Researcher: The site on this cyanobacterial LysR family transcriptional regulator is largely helical, with greasy side chains such as F90 and L92 lying among glutamates and lysines. A nanobody has to cover the former while accommodating the charges. Both chains are numbered sequentially, without antibody numbering.

Target: MFPFRQSFSGSCPHPNWDDLDFRHLKFAVAVAEQQSFVKAADHLQIDQGFLSRQIRLLEKRLGFELFDRRRRSPLTLTEAGKVFIKEACFILAHTQHAIESANKSIEAKKVV

Starting nanobody: EVQLVESGGGLVQAGGSLRLSCVASGISLRFLLSAWYRQPPGNERDWVATIALDDARYADSVKGRFTVSRDNAKNTLYLQMNSLEPEDTATYYCWDFLKNIWGQGTLVTVSS

Predicted structure:
Amino acid sequence: MFPFRQSFSGSCPHPNWDDLDFRHLKFAVAVAEQQSFVKAADHLQIDQGFLSRQIRLLEKRLGFELFDRRRRSPLTLTEAGKVFIKEACFILAHTQHAIESANKSIEAKKVV
Amino acid sequence: EVQLVESGGGLVQAGGSLRLSCVASGISLRFLLSAWYRQPPGNERDWVATIALDDARYADSVKGRFTVSRDNAKNTLYLQMNSLEPEDTATYYCWDFLKNIWGQGTLVTVSS
Repeated sequence: MFPFRQSFSGSCPHPNWDDLDFRHLKFAVAVAEQQSFVKAADHLQIDQGFLSRQIRLLEKRLGFELFDRRRRSPLTLTEAGKVFIKEACFILAHTQHAIESANKSIEAKKVV
Repeated sequence: EVQLVESGGGLVQAGGSLRLSCVASGISLRFLLSAWYRQPPGNERDWVATIALDDARYADSVKGRFTVSRDNAKNTLYLQMNSLEPEDTATYYCWDFLKNIWGQGTLVTVSS
């Protein structure tokens, strides 16, 4: 049974799908893996300032921080960040799986 | 050049075990988000397993028999394959998210 939402104030402090960019998931996971904005930007071949701003924007839209900036090296995840990054990883992995599955559907119907 | 190199494939009898390795060359990877795929002879590539942060997911056909793991000290991703069946015969590929790269593959042949 799906309970009725009690939120009827006309505004919501939490992000929705329209506010999130798929690219932000890729950036966040790359930063988490490299434990450094500089190293992640190098691996992604993009500007570090741009990457940092996009992660800050993502955190603002989420309403929580992903990275603990009290220590600058190595960069670590917050507890909420661990949860979010794990789910983001599976979203990205499922996207890759969806591409492979679609390719299988095309090849299975190919005429020789 | 950044490459993934799979190894550990070979011929094994049904019921046997193999451990595949995937090593990054030209870069240090942490394998935070990585996957194993396989391509049976004459067929399309199938998803096998994904490792993401501290968790892993598996295709139904290998669940309980295969285990993905990593060793960050050795810069290596592993696939432990137990209770092998002839249907597991394939070329096995590793994929890593960070550079969106694939290895060249290692052939596993399971004889009855």

Modeller: Every complex here is a computed model, so the binding outcomes are predictions, not measurements. Mutations are always in the binder, and each design is compared with the incumbent, the best so far.

Researcher: Any binding penalty from F31G in CDR1?

Modeller: Yes, a predicted penalty. F31 hydrogen-bonds through its backbone to target E33, whereas glycine makes no lasting contact. Binder R30 also loses its backbone bond to that glutamate, so the loop may be loosening. The starting design stays.

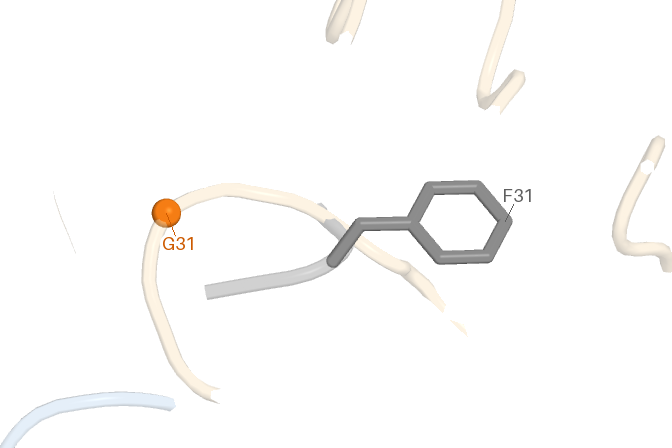
F31G, with the old binder laid onto the new pose and no target residue near enough to draw; close-ups show old side chains gray, new ones orange and target residues blue. These views use one predicted model apiece and draw its polar contacts as dashes; the text follows the consensus of the predictions, so the two can differ.

Researcher: Might L53M in CDR2, with F97Y and L98F in CDR3, be expected to bind more poorly?

Modeller: No, it should bind better. M53 adds target I85 to the leucine's contacts with K82 and K86. Y97 keeps target V29 and L92 but leaves K26. F98 retains target A30, E33 and H43, adding Q34 and a backbone hydrogen bond to H43. Fuller packing may explain the gain, though no single mutation can be credited. This becomes the incumbent.

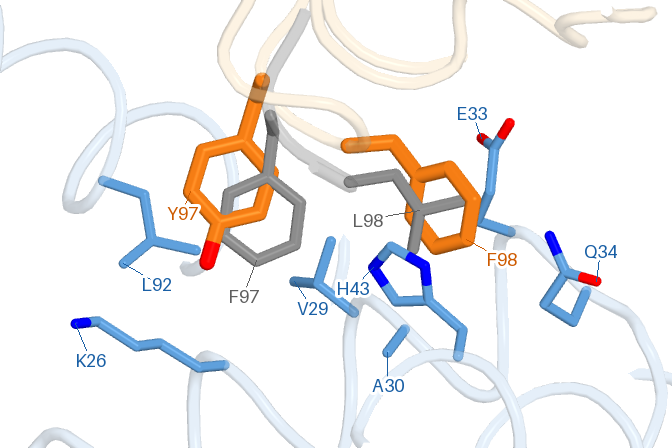
L98F and F97Y beside target V29, E33, Q34, H43 and L92.

Researcher: Does F31G on this background bind less well than the incumbent?

Modeller: No, about as well, by prediction. Here F31 only grazes target E33, as does glycine, so perhaps there is less to lose, although binder R30 sheds hydrogen bonds. The incumbent stays.

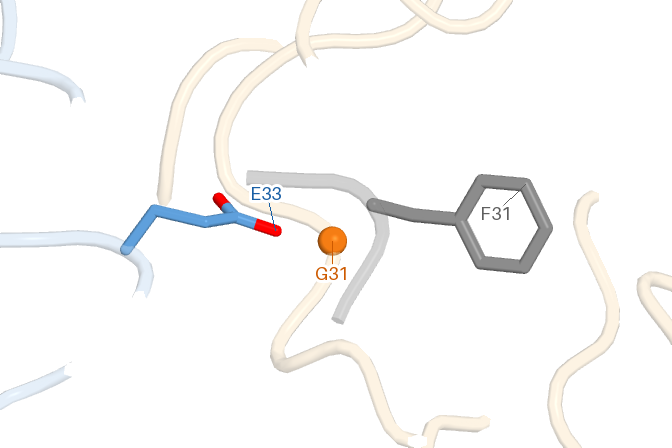
F31G beside target E33.

Researcher: Characterise the effect of L29I and R30P in CDR1, with F98W.

Modeller: Unfavourable: predicted binding suffers. I29 packs more closely on target E33, but proline forfeits R30's hydrogen bonds to target A32 and E33. It has neither arginine's polar side chain nor a backbone NH to donate. The bulkier W98 also loses target Q34 and the bond to H43.

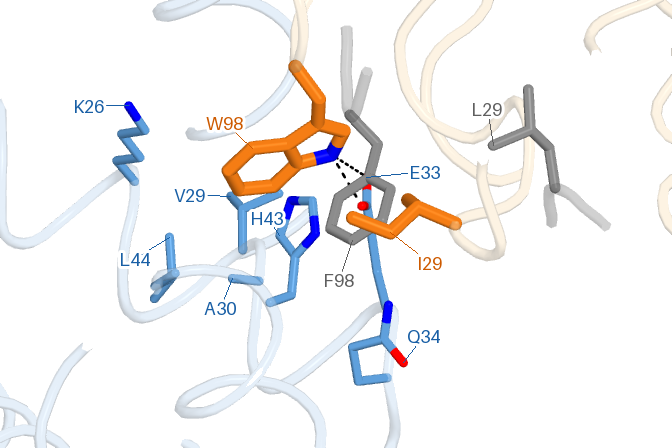
F98W and L29I near target A30, E33, Q34 and H43.

Researcher: Any penalty from L33Y in CDR1?

Modeller: Yes, a penalty is predicted. Leucine touches target C89, while tyrosine also reaches L92 and A93 and hydrogen-bonds to the A93 backbone. Binder E44 and W95 lose contacts elsewhere, but the contacts don't clearly explain the decline.

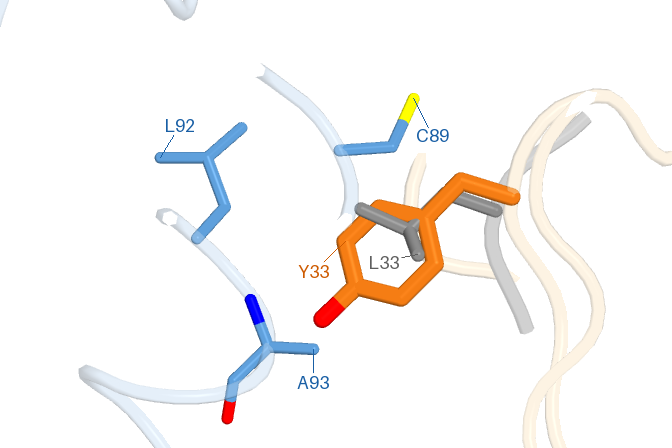
L33Y beside target C89, L92 and A93.

Researcher: Might L29F, Y97T and F98I together weaken binding?

Modeller: Yes, much poorer binding is expected. F29 merely brushes the target. T97 gives up the tyrosine's packing on target V29 and L92, and I98 trades the patch around target H43 for K26 and V29. These smaller, branched side chains probably cover less than the two rings do.

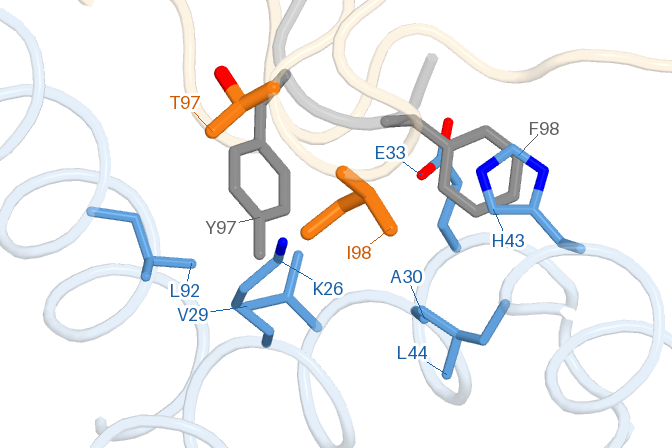
F98I and Y97T near target K26, V29, H43 and L92.

Researcher: Does T50S and R57F in CDR2, with Y97F, bind less well?

Modeller: Yes, far less well in the prediction, and the pose shifts. Serine loses the threonine's packing on target F90. F57 still meets F90 but cannot keep arginine's salt bridge to target E87. F97 moves from target V29 toward C89, A93 and Q96. Weakened CDR2 anchoring is one plausible cause.

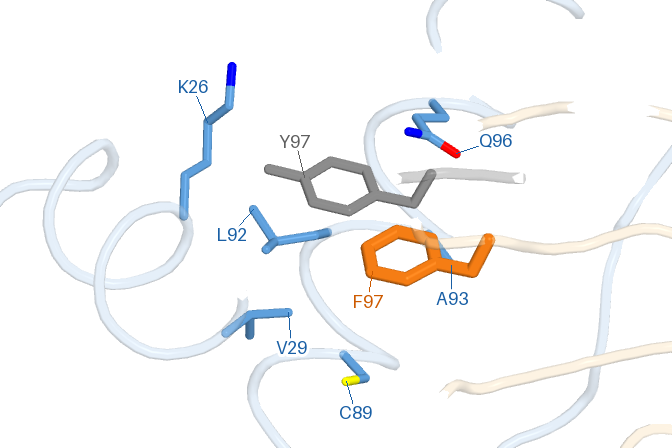
Y97F among target V29, C89, L92, A93 and Q96.

Researcher: Characterise R30Y, T50N and D55I.

Modeller: Strongly unfavourable by prediction, with no reliable pose to inspect. In the incumbent, R30 bonds to target E33, T50 rests on target F90, and D55 in CDR2 pairs with target K86. Isoleucine cannot supply that negative charge, but the blame can't be divided.

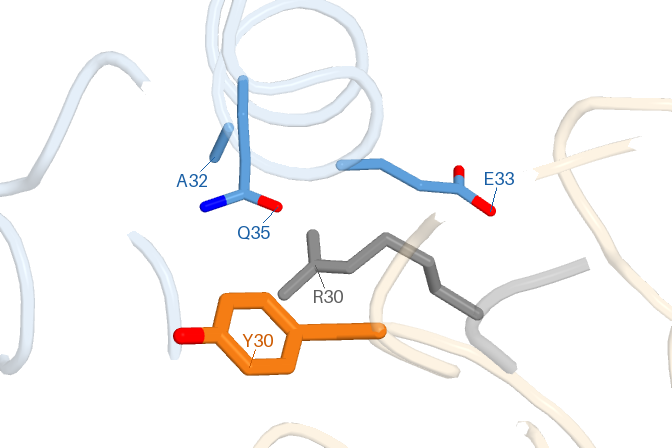
R30Y near target A32, E33 and Q35.

Researcher: Any penalty from R30L, M53D and F98N?

Modeller: Yes, a large predicted one. L30 loses the arginine's hold on target E33 and Q35. D53 abandons methionine's packing on target K82, I85 and K86; despite those lysines, their hydrocarbon stems may be what this position uses. N98 hydrogen-bonds to target E33 but gives up the ring's broad contact.

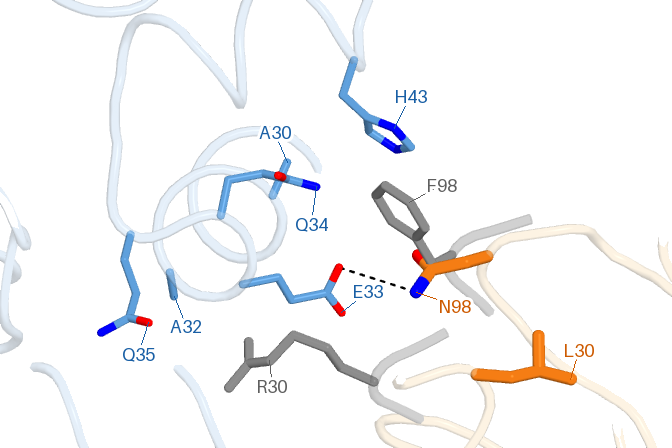
F98N and R30L near target E33, Q34, Q35 and H43.

Researcher: Might D55P, R57G and F98L bind more poorly?

Modeller: Yes, far poorer binding is expected, and no placement is trustworthy. The CDR2 mutations remove the charged partners of target K86 and E87 and may distort the loop. L98 restores the smaller starting residue beside target H43.

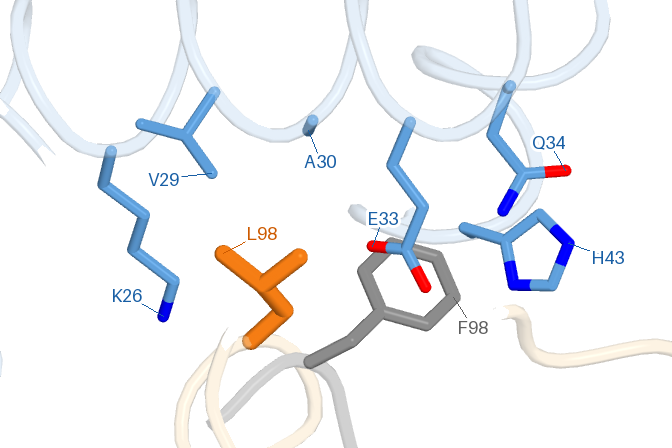
F98L near target A30, E33, Q34 and H43.

Researcher: Does A52F in CDR2, with W95Y and F98Y in CDR3, bind less well?

Modeller: Yes, far less well as modelled, again without a dependable pose. A52 sits against target F90, where a phenyl ring may not fit. The other mutations alter the rings that meet target Q96 and H43, so crowding is only a guess.

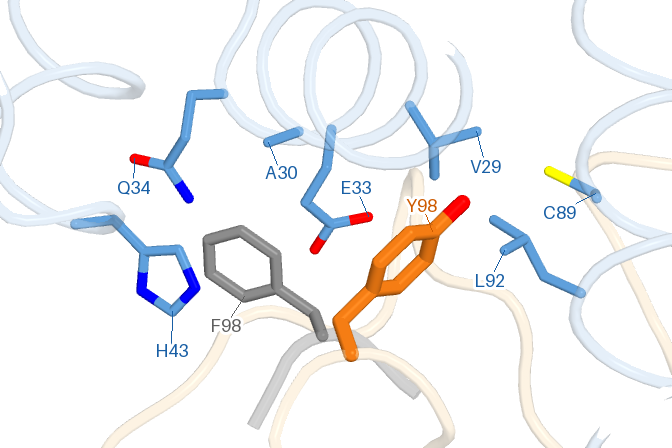
F98Y, with the variant laid onto the earlier pose, near target E33, Q34 and H43.

Researcher: Characterise F31G, L33Y and S34M, all in CDR1.

Modeller: Favourable: predicted binding improves, and all three enter the incumbent. G31 makes a backbone hydrogen bond to target E33, which F31 only grazed. Y33 again extends from target C89 to L92 and A93. Neither serine nor methionine at binder position 34 makes steady target contact. Separately, F31G is neutral and L33Y harmful on this background, so M34 may support the loop indirectly, or the mutations may cooperate.

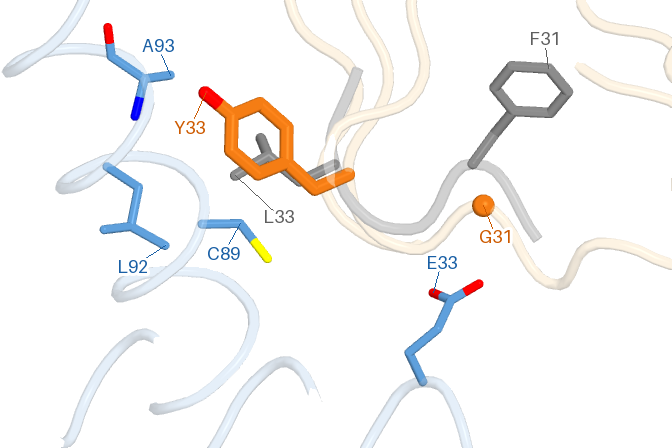
L33Y and F31G beside target E33, C89, L92 and A93.

Researcher: Any penalty from R30H, L32W and F98T?

Modeller: Yes, a heavy one is predicted. The shorter H30 loses arginine's bonds to target A32, E33 and Q35. W32 adds target I85 and C89 but loses leucine's backbone bond to E33. T98 still meets target E33 and H43, but no longer A30 or Q34. The added bulk in CDR1 apparently doesn't repay these losses.

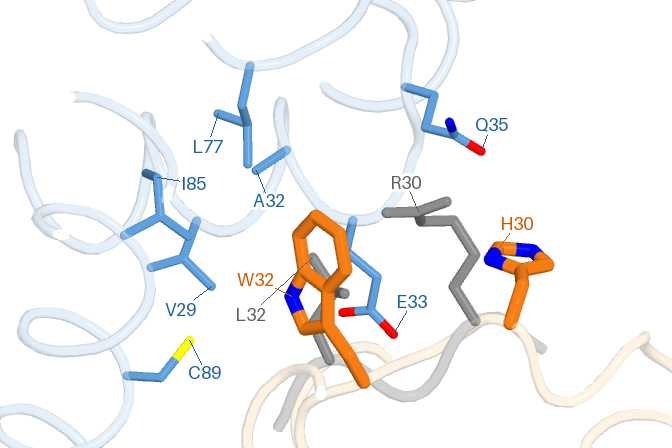
L32W and R30H near target A32, E33, Q35, I85 and C89.

Researcher: Might N100K in CDR3 bind more poorly?

Modeller: No, it should bind better, and it becomes the incumbent. Neither residue touches the target steadily, so the effect seems indirect. Binder Y33 gains target V29, W95 hydrogen-bonds to target Q96, and Y97 gains target A93, while G31 and Y33 each lose a hydrogen bond. Those exchanges don't settle the cause.

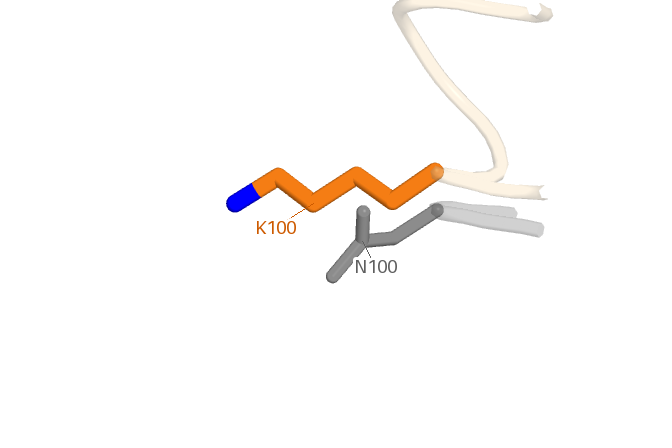
N100K, with no target residue near enough to draw.

Researcher: Does R30T, L32K and D55M bind less well?

Modeller: Yes, far less well by prediction, with no credible pose. R30 now bonds to target Q35, which threonine may not reach. K32 puts a charge where leucine packs on target A32, E33 and C89, and M55 removes the salt bridge to target K86. Any of these could contribute.

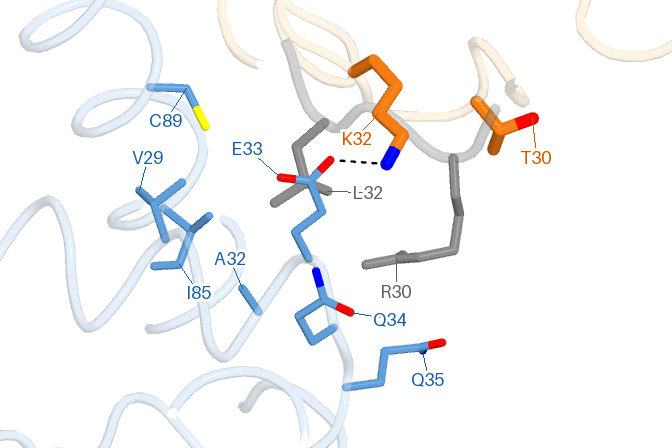
L32K and R30T near target A32, E33, Q35 and C89.

Researcher: Characterise R57W.

Modeller: Strongly unfavourable: predicted binding collapses, and the pose becomes uncertain. Arginine lies against target F90 while pairing with E87. Tryptophan offers a packing surface but no charge, so the lost salt bridge or the ring's bulk may be responsible.

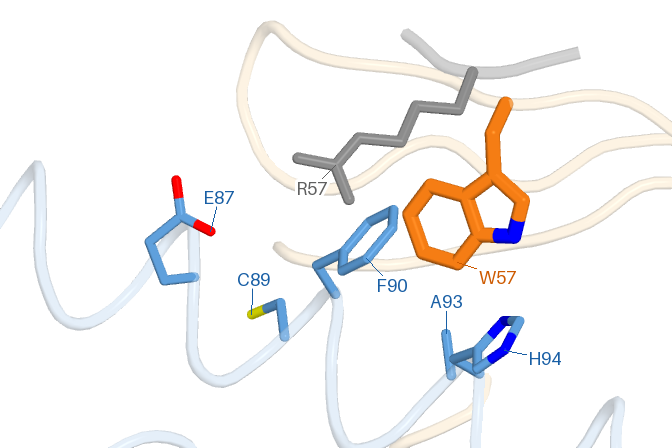
R57W near target E87, C89, F90, A93 and H94.

Researcher: Which design is best overall?

Modeller: The one carrying F31G, L33Y, S34M, L53M, F97Y, L98F and N100K. It is predicted to bind far better than the start, with a confidently modelled interface.

Final nanobody: EVQLVESGGGLVQAGGSLRLSCVASGISLRGLYMAWYRQPPGNERDWVATIAMDDARYADSVKGRFTVSRDNAKNTLYLQMNSLEPEDTATYYCWDYFKKIWGQGTLVTVSS

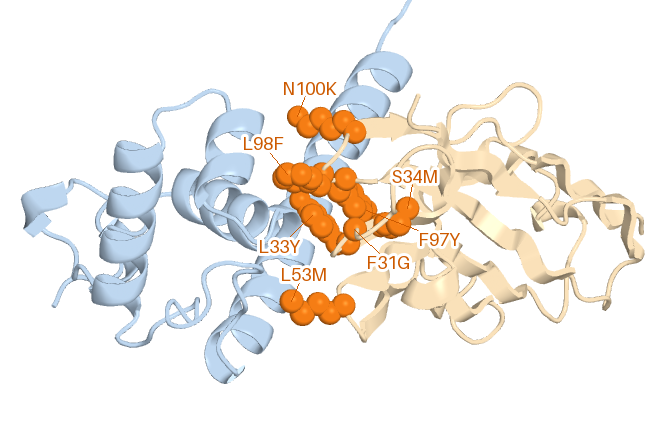
The final complex, with the target pale blue, the binder pale orange and side chains differing from the start as orange spheres.

Researcher: What does this target want from a binder?

Modeller: The predictions favour a CDR2 that combines packing with charge: compact T50 and A52 against target F90, a flexible hydrophobic M53 by target I85, and D55 and R57 paired with target K86 and E87.

In CDR1 they favour a long, polar R30 by target Q35 and an aliphatic L32 by target A32 and C89. Y33 suits the target's C89 and L92 patch, but improves matters only alongside G31 and M34. In CDR3 they favour aromatic rings, with W95 and Y97 by target Q96 and F98 by target H43, plus K100 outside the contact surface. Binder framework residues Y37, D46 and W47 hold target E100, K104 and H97, respectively.

The predictions argue against stripping the CDR2 charges, replacing R30 or shrinking the CDR3 rings, though of these changes only R57W is seen in isolation. They also warn against judging a mutation by added contacts alone, since its value can depend on its neighbours.